# Side-chain changes in a nanobody directed at an ATP-grasp ligase domain protein

The target was an ATP-dependent carboxylate-amine ligase domain protein (ATP-grasp) from Terriglobia, possibly a single domain of it: MTILCIASYEKGHEFLRESKRQGSTVVLLTSLSLRDKAQWPLESIDEVFYMPDDHHHWDLPQTLNAVSYLARTRDFERIVPLDDFDVEVAAALREHLRVPGMGETTARRCASTCACREWARPRPTTFATSWPCG

The starting binder was a nanobody of 119 residues: QVQLVESGGGLVQAGGTLKLSCAASGSISGIYDMAWYRQAPGKQRELVASILFFGSTVYADSVKGRFTISKDNAENTLYLRMNSLKPEDTAVYYCKAFRSLRGKFEDYWGQGTQVTVSS

The two are predicted to dock like this:
Amino acid sequence: MTILCIASYEKGHEFLRESKRQGSTVVLLTSLSLRDKAQWPLESIDEVFYMPDDHHHWDLPQTLNAVSYLARTRDFERIVPLDDFDVEVAAALREHLRVPGMGETTARRCASTCACREWARPRPTTFATSWPCG
Amino acid sequence: QVQLVESGGGLVQAGGTLKLSCAASGSISGIYDMAWYRQAPGKQRELVASILFFGSTVYADSVKGRFTISKDNAENTLYLRMNSLKPEDTAVYYCKAFRSLRGKFEDYWGQGTQVTVSS
């Protein structure tokens, strides 16, 4: 299983470790501004790619183009946000690439209300469907 | 292994133009990001320009509008065209390649090429 992990901030180290332990191929997309600062668990990451960012903010059309480029040669079975800031980006990517998971419209509503966050957050042994709120 | 060889440096008067080249050879599969860095005497090495995995380019504020990064995929060569050069652009310029393949993450650096801008 190949998982694309979306992390605009340095979050989700345990999710990365657990995904690798479960036998997934782990692909990380993270902010270029973190490249020389972050201490990612590199042993748990098969590939890393850097998005140009303005203080951790990614241009969405550019992000869709970048991930579409990666998807030409990779089958992302899951696209998972590693932080609350990434929930909407991950959902937009899932809709754009027709990958299973919560859609962009639902993710925008969840980002504004705590009740939906329980659904959107990743868990160590499960994906998307058991994401805890806050 | 990846080898990076820079060329095109030299002495130029302020306002002048140079084009740097960086030829990549060896096991180049898995190189997604390439960049130019520079280091002036007594200063830390700083990013000048990057070309990223999907073709997007990033520039340091100090060089925007004057420098252009590009890549020739057929020749595996990275370029930096430097226009309107200033004395503060004087530095050793380094080519960098980031390789991400099969869980291995490696930075490769060239030996550098000197650029000197006289007033």
């Amino acid at each position: 299983m190949t998982i694309l992990c979306i992390a605009s901030y340095e979050k989700g180290h345990e999710f990365l470790r657990e995904s690798k332990r479960q036998g997934s191929t782990v692909v990380l997309l993270t902010s270029l501004s973190l490249r020389d600062k972050a201490q990612w668990p590199l042993e748990s990451i098969d590939e890393v790619f850097y998005m140009p960012d303005d203080h951790h903010h990614w241009d969405l059309p550019q992000t869709l183009n970048a991930v579409s480029y990666l998807a030409r040669t990779r089958d992302f079975e899951r696209i998972v946000p590693l932080d609350d800031f990434d929930v909407e980006v991950a959902a937009a990517l899932r809709e754009h690439l027709r990958v299973p998971g919560m859609g962009e419209t639902t993710a925008r509503r969840c980002a504004s209300t705590c009740a939906c966050r329980e659904w959107a957050r990743p868990r160590p042994t499960t994906f998307a469907t058991s994401w805890p709120c806050g | 292994q990846v080898q990076l060889v820079e060329s095109g440096g030299g002495l130029v008067q302020a306002g002048g133009t140079l084009k740097l080249s960086c030829a990549a050879s060896g096991s180049i599969s898995g190189i997604y990001d390439m960049a130019w860095y520079r280091q002036a005497p007594g200063k830390q090495r700083e990013l000048v320009a990057s070309i990223l995995f999907f073709g997007s380019t990033v520039y340091a504020d100090s060089v925007k509008g004057r420098f252009t990064i590009s890549k020739d995929n057929a020749e595996n060569t990275l370029y930096l065209r430097m226009n309107s050069l200033k004395p503060e652009d004087t530095a050793v310029y380094y080519c960098k390649a980031f390789r991400s393949l099969r869980g291995k993450f490696e930075d490769y650096w060239g030996q550098g090429t000197q650029v000197t801008v006289s007033s």

Residues are numbered sequentially along each chain, without an antibody numbering scheme. The site comprised a target strand running from Glu47 to Met51, the loops on either side, and nearby helices bearing Arg35, Gln62, Ala66, Tyr69 and Leu70. All structures and effects described here are a structural model's predictions, plausible but unverified by experiment.

Each candidate carried one change and was compared with the reference, the best design up to that point.

## 1. F98L

Binder Phe98, in CDR3, packed against target Val48 and Tyr50. The predicted effect of F98L on binding was a decrease. Leucine kept Tyr50 but exchanged Val48 for Arg35, and binder Tyr32 lost its hydrogen bonds to target Glu47 and Arg74. The smaller side chain may have supported the binder less well against the strand.

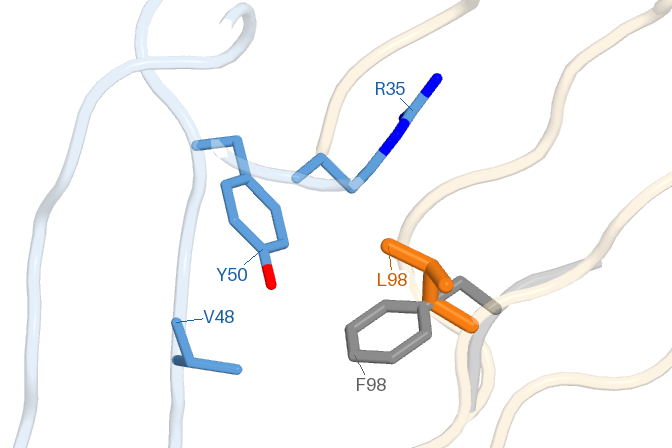
F98L beside target Arg35, Val48 and Tyr50, with the old side chain gray, the new one orange and target residues blue. Throughout, dashed lines are the polar contacts of just the one model drawn; the discussion ignores those that don't recur across predictions.

## 2. F54Y

Binder Phe54, in CDR2, lay against target Met51, Pro52, Gln62, Ala66 and Tyr69. With F54Y, the modelled association seemed to deteriorate. Tyrosine formed a hydrogen bond to Gln62 and reached Asn65, but left Pro52, while binder Ser56 lost its own bond to Gln62. The added hydroxyl apparently traded one polar contact for another while disturbing the packing.

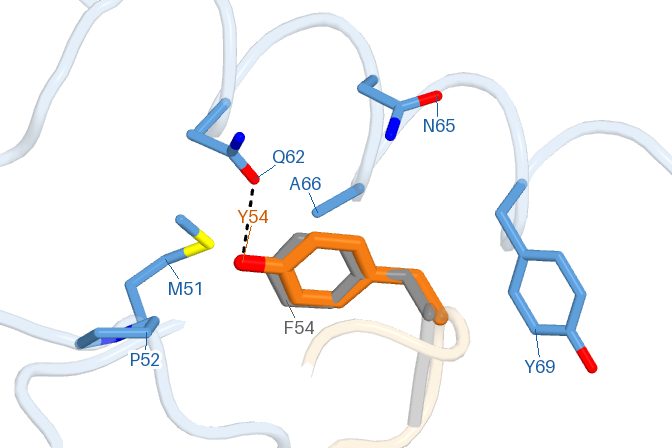
F54Y among target Met51, Pro52, Gln62, Asn65, Ala66 and Tyr69.

## 3. V58F

Binder Val58, in CDR2, only grazed target Leu32 and Pro52. Relative to the reference, the predicted outcome for V58F was a loss. The ring found no lasting contact, and CDR3 gave up interactions with target Ile45, Asp46 and Val48. An aromatic group was perhaps too bulky here to leave the rest of the binder seated as before.

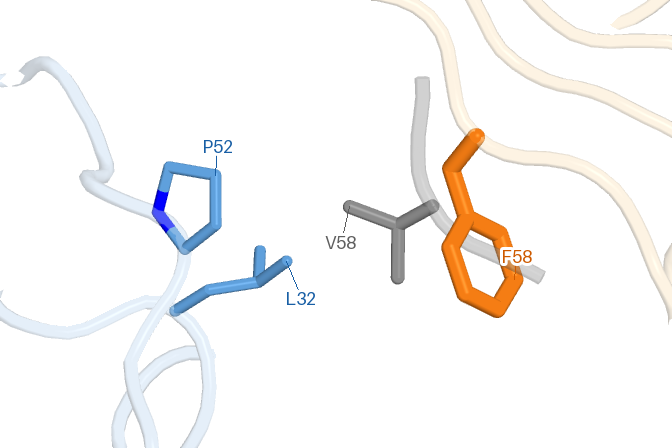
V58F near target Leu32 and Pro52.

## 4. G103M

Binder Gly103, in CDR3, made a backbone-to-backbone hydrogen bond with target Asp46. For G103M, predicted binding went up, and this candidate became the reference. Methionine itself made no persistent contact. Instead, binder Phe98 moved from target Val48 and Tyr50 to Arg35, binder Val58 settled on target Pro52, and binder Lys96 no longer sat near the like-charged Arg35. The benefit was probably indirect, since replacing a flexible glycine can reshape a loop.

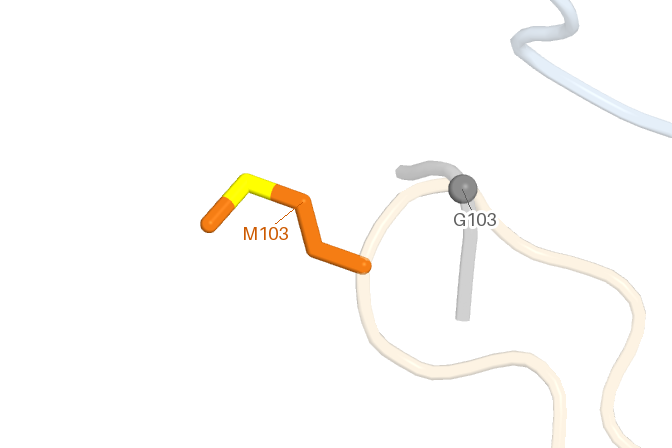
G103M, with the earlier binder superposed on the new model and no target residue near enough to draw.

## 5. V58I

Binder Val58 now packed on target Pro52. The computed effect of V58I on binding was an increase, and the change was carried forward alongside G103M. Isoleucine merely brushed target Leu32, so the contacts did not explain the gain.

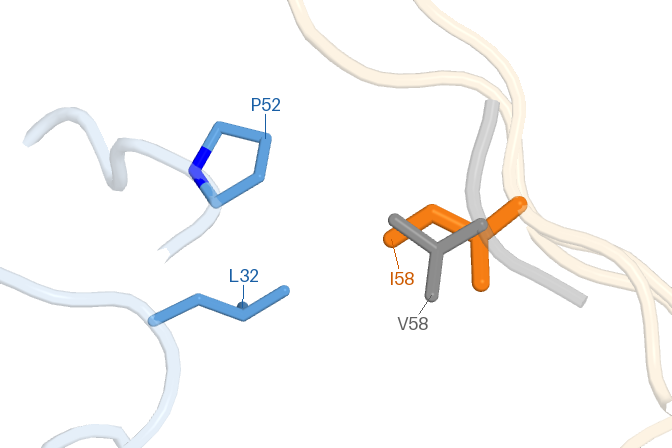
V58I near target Leu32 and Pro52.

## 6. M103R

Binder Met103 had no stable partner on the target. With M103R, the predicted association deteriorated sharply. Arginine packed on target Glu43 without forming a salt bridge, binder Arg102 lost contact with target Lys20, and binder Asp107 came near the like-charged target Asp36. A second positive charge beside Arg102 may have pushed the loop into a poorer arrangement.

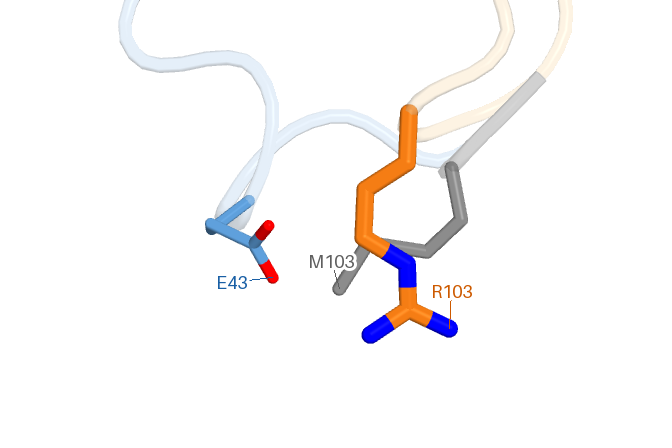
M103R beside target Glu43.

## 7. F105D

Binder Phe105, in CDR3, covered target Leu42, Ile45 and Val48. The computed outcome for F105D, against the reference, was a loss. Aspartate formed a hydrogen bond to target Tyr50 but abandoned all three aliphatic residues. One polar bond was probably poor compensation for uncovering a hydrophobic patch.

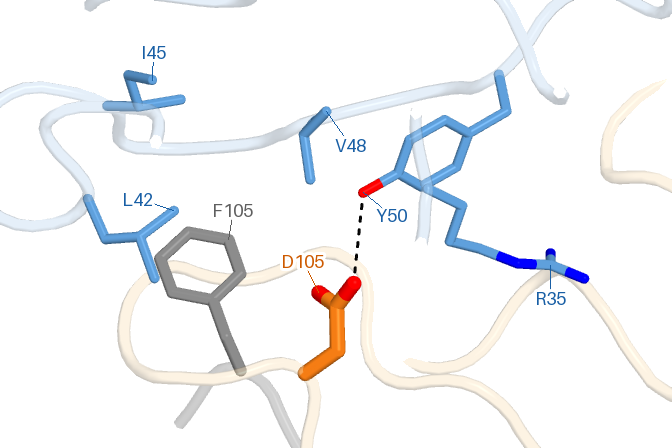
F105D with target Arg35, Leu42, Ile45, Val48 and Tyr50.

## 8. F53M

Binder Phe53, in CDR2, sat among target Leu29, Phe49, Ala66 and Leu70. For F53M, predicted binding fell steeply. The candidate could not be placed reliably on the target, so its contacts were unknown. Methionine is hydrophobic, but its flexible chain presumably could not fill this pocket as a flat ring did.

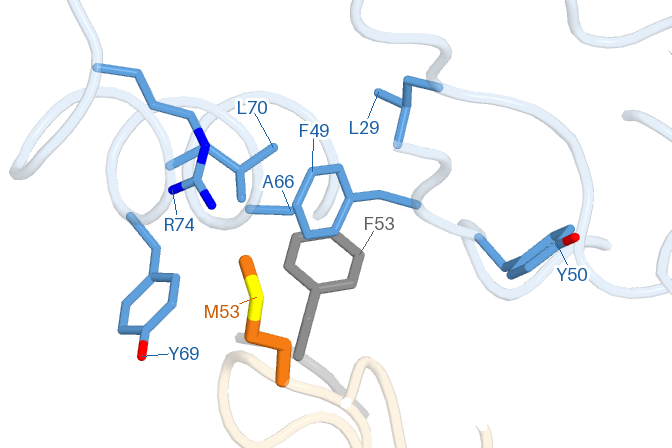
F53M superposed on the reference complex, with target Leu29, Phe49, Tyr50, Ala66, Tyr69, Leu70 and Arg74.

## 9. F53Y

F53Y added a hydroxyl to the same binder ring, between target Leu29, Phe49, Ala66 and Leu70. The predicted effect on binding was a large decrease. Tyrosine formed a hydrogen bond to the backbone of target Tyr50 but lost Leu29. Satisfying the hydroxyl may have drawn the ring out of its best position in a nonpolar pocket.

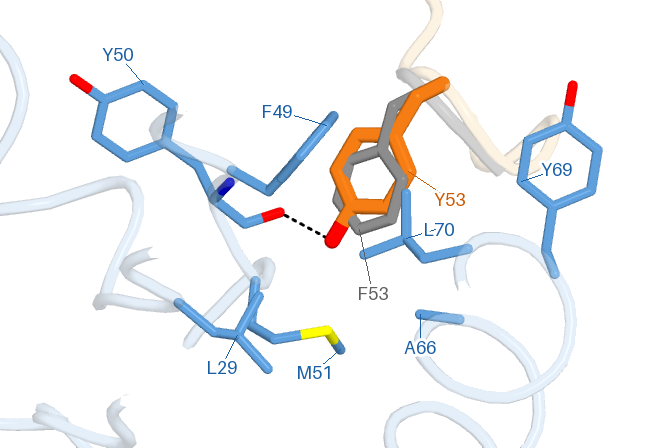
F53Y among target Leu29, Phe49, Tyr50, Met51, Ala66, Tyr69 and Leu70.

## 10. Y32N

Binder Tyr32, in CDR1, packed on target Phe49 and made hydrogen bonds to Glu47 and Arg74. With Y32N, the modelled association appeared to weaken. Asparagine kept Phe49 and bonded to the backbone of target Val48, but lost both original hydrogen bonds. Binder Ser100 also lost its hold on Val48, suggesting that the shorter residue had displaced an existing interaction.

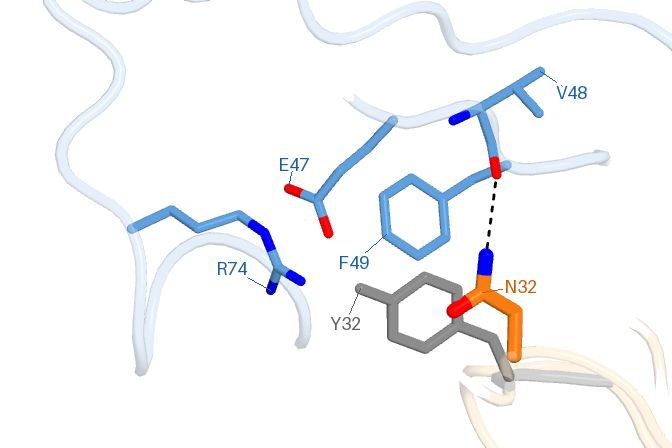
Y32N with target Glu47, Val48, Phe49 and Arg74.

## 11. S100F

Binder Ser100, in CDR3, packed on target Val48 and formed hydrogen bonds with its backbone. The predicted outcome for S100F was a gain, making this candidate the reference. Phenylalanine spread across target Leu42, Ile45, Asp46, Glu47 and Val48, while binder Phe53 gained target Tyr69. Broader burial of nonpolar surface apparently outweighed the loss of the serine's bonds, both Tyr32 hydrogen bonds, and a salt bridge from binder Asp33 to target Arg35.

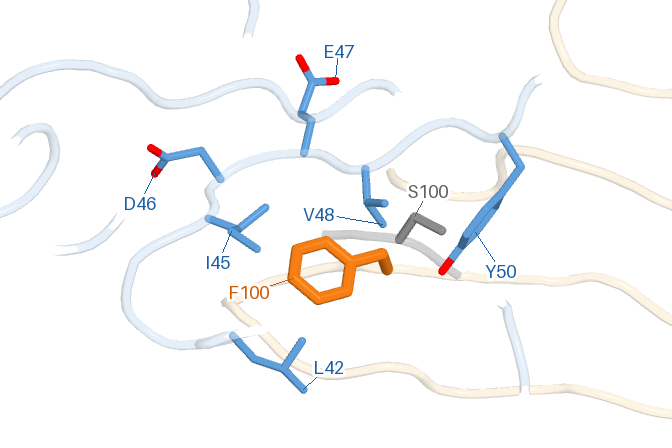
S100F against target Leu42, Ile45, Asp46, Glu47, Val48 and Tyr50.

## 12. F105V

Binder Phe105 now touched target Leu42, Val48 and Tyr50. For F105V, computed binding dropped markedly. Valine held no contact with the target, and binder Tyr32 and Phe53 also lost packing. Taken with F105D, this suggested that the position needed reach as well as hydrophobicity.

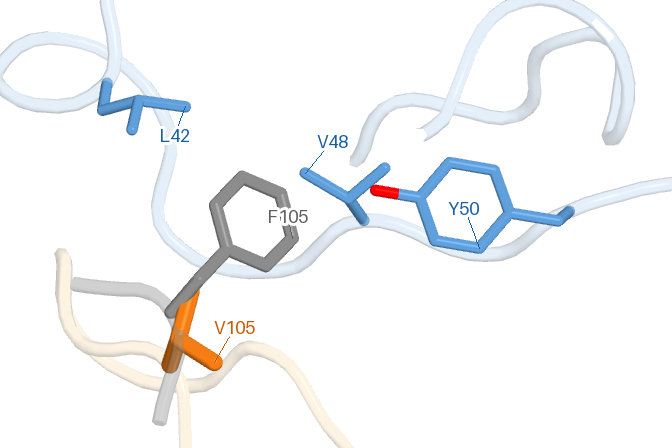
F105V with target Leu42, Val48 and Tyr50.

## 13. F53W

Binder Phe53 contacted target Leu29, Phe49, Ala66, Tyr69 and Leu70. The predicted effect of F53W on binding was a large decrease. No dependable arrangement of the complex emerged. The double ring was probably too large for a pocket that seemed closely matched to phenylalanine.

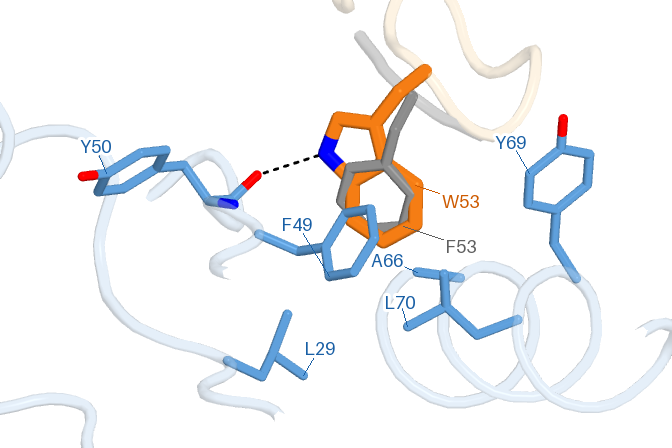
F53W with target Leu29, Phe49, Tyr50, Ala66, Tyr69 and Leu70.

## 14. I58L

Binder Ile58 lay in only marginal contact with target Leu32 and Pro52. With I58L, the modelled association seemed to hold, and the reference kept isoleucine. Leucine packed on Pro52 without evident benefit. This peripheral position appeared to accept either medium-sized aliphatic residue.

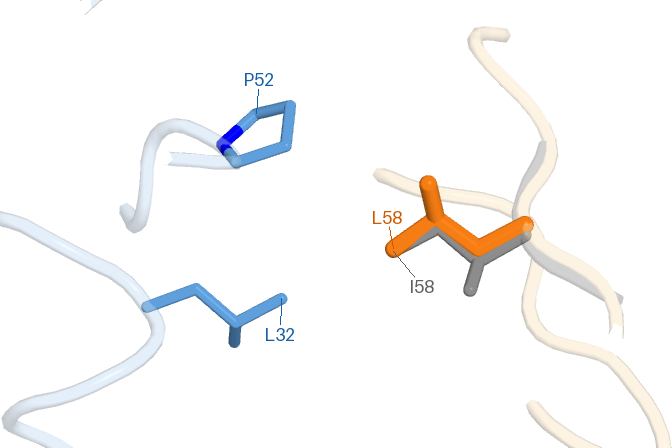
I58L near target Leu32 and Pro52.

## 15. Y32W

Binder Tyr32 now packed on target Phe49 and Tyr50. Compared with the reference, the predicted outcome for Y32W was a loss. Tryptophan maintained no contact, and although binder Ile31 took over Phe49, binder Phe53 and Phe105 both lost packing. The larger ring may not have fitted against the strand.

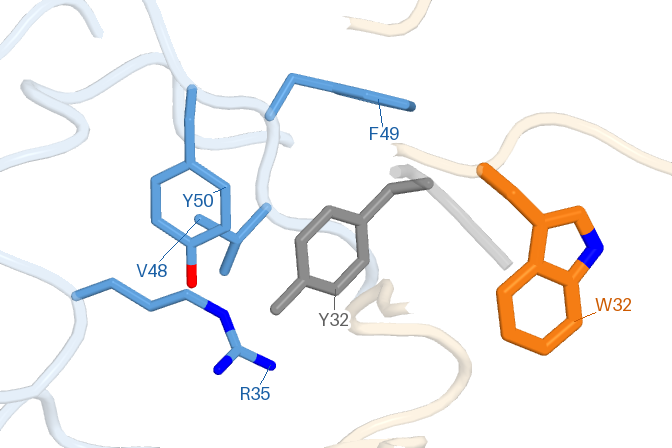
Y32W with target Arg35, Val48, Phe49 and Tyr50.

## 16. F54W

Binder Phe54 still rested on target Met51, Pro52, Gln62, Ala66 and Tyr69. For F54W, predicted binding was far down. The model gave no trustworthy placement for this candidate. As tyrosine had also fared poorly, the space between strand and helix probably left little room for anything larger than phenylalanine.

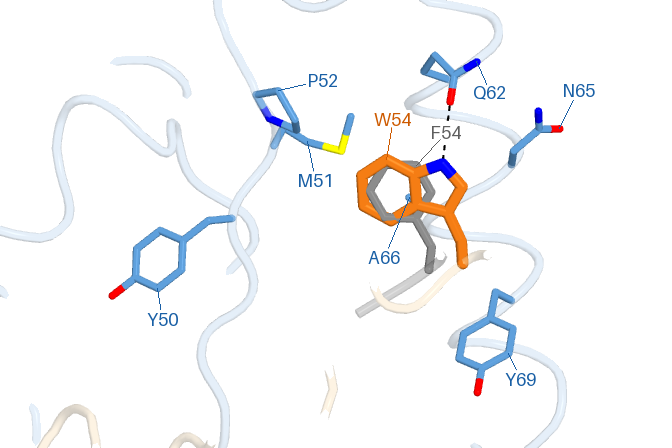
F54W with target Tyr50, Met51, Pro52, Gln62, Asn65, Ala66 and Tyr69.

## 17. M103N

Binder Met103 by now packed on target Leu42 and Glu43. The computed effect of M103N on binding was essentially nil, and methionine was retained. Asparagine kept Glu43 and formed hydrogen bonds to the backbone of Leu42 and Ile45. These apparently offset the lost packing, so hydrophobicity did not seem essential here.

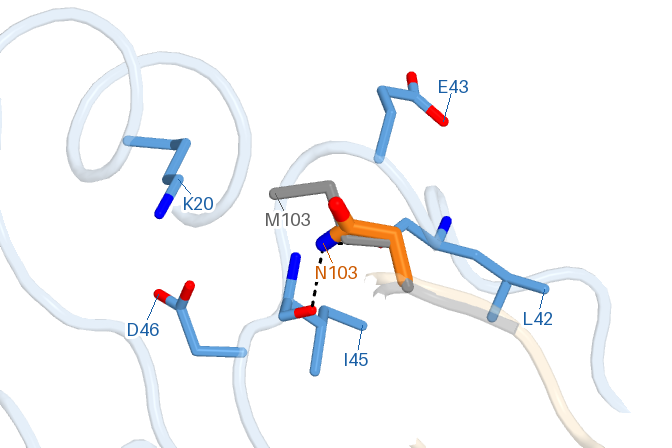
M103N with target Lys20, Leu42, Glu43, Ile45 and Asp46.

## The resulting design and what the target favored

The best design overall was candidate 11, which combined G103M, V58I and S100F: QVQLVESGGGLVQAGGTLKLSCAASGSISGIYDMAWYRQAPGKQRELVASILFFGSTIYADSVKGRFTISKDNAENTLYLRMNSLKPEDTAVYYCKAFRFLRMKFEDYWGQGTQVTVSS

It was predicted to bind far better than the starting nanobody, and its interface was modelled with confidence.

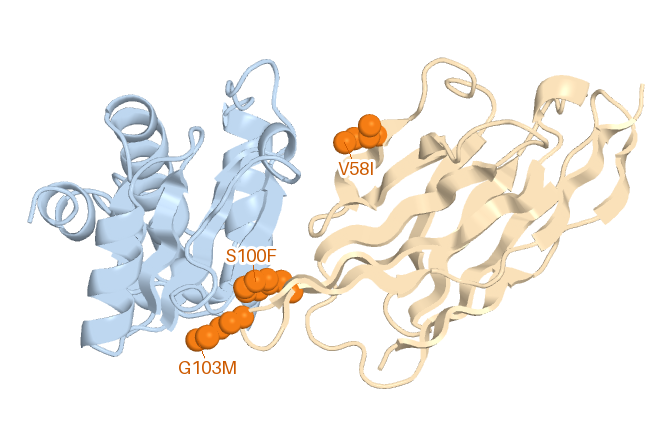
The final complex, with the target pale blue, the binder pale orange and side chains that differ from the start as orange spheres.

The predictions favored aromatic packing on two neighboring patches. On the first, binder Phe53 filled the pocket formed by target Leu29, Phe49, Ala66, Tyr69 and Leu70, while binder Phe54 covered target Met51, Pro52 and the adjacent helix. On the second, binder Phe100 and Phe105 together covered target Leu42, Ile45, Val48 and Tyr50. Phenylalanine was preferred over every alternative tried at these four positions.

Around this core, the predictions favored tyrosine at binder position 32, phenylalanine at 98, isoleucine or leucine at 58, and an uncharged methionine or asparagine at 103. They argued against tryptophan at 32, 53 or 54, an added hydroxyl at 53 or 54, an aromatic ring at 58, arginine at 103, and a short side chain at 105. No candidate that gave up close aromatic packing for a new hydrogen bond was predicted to bind better.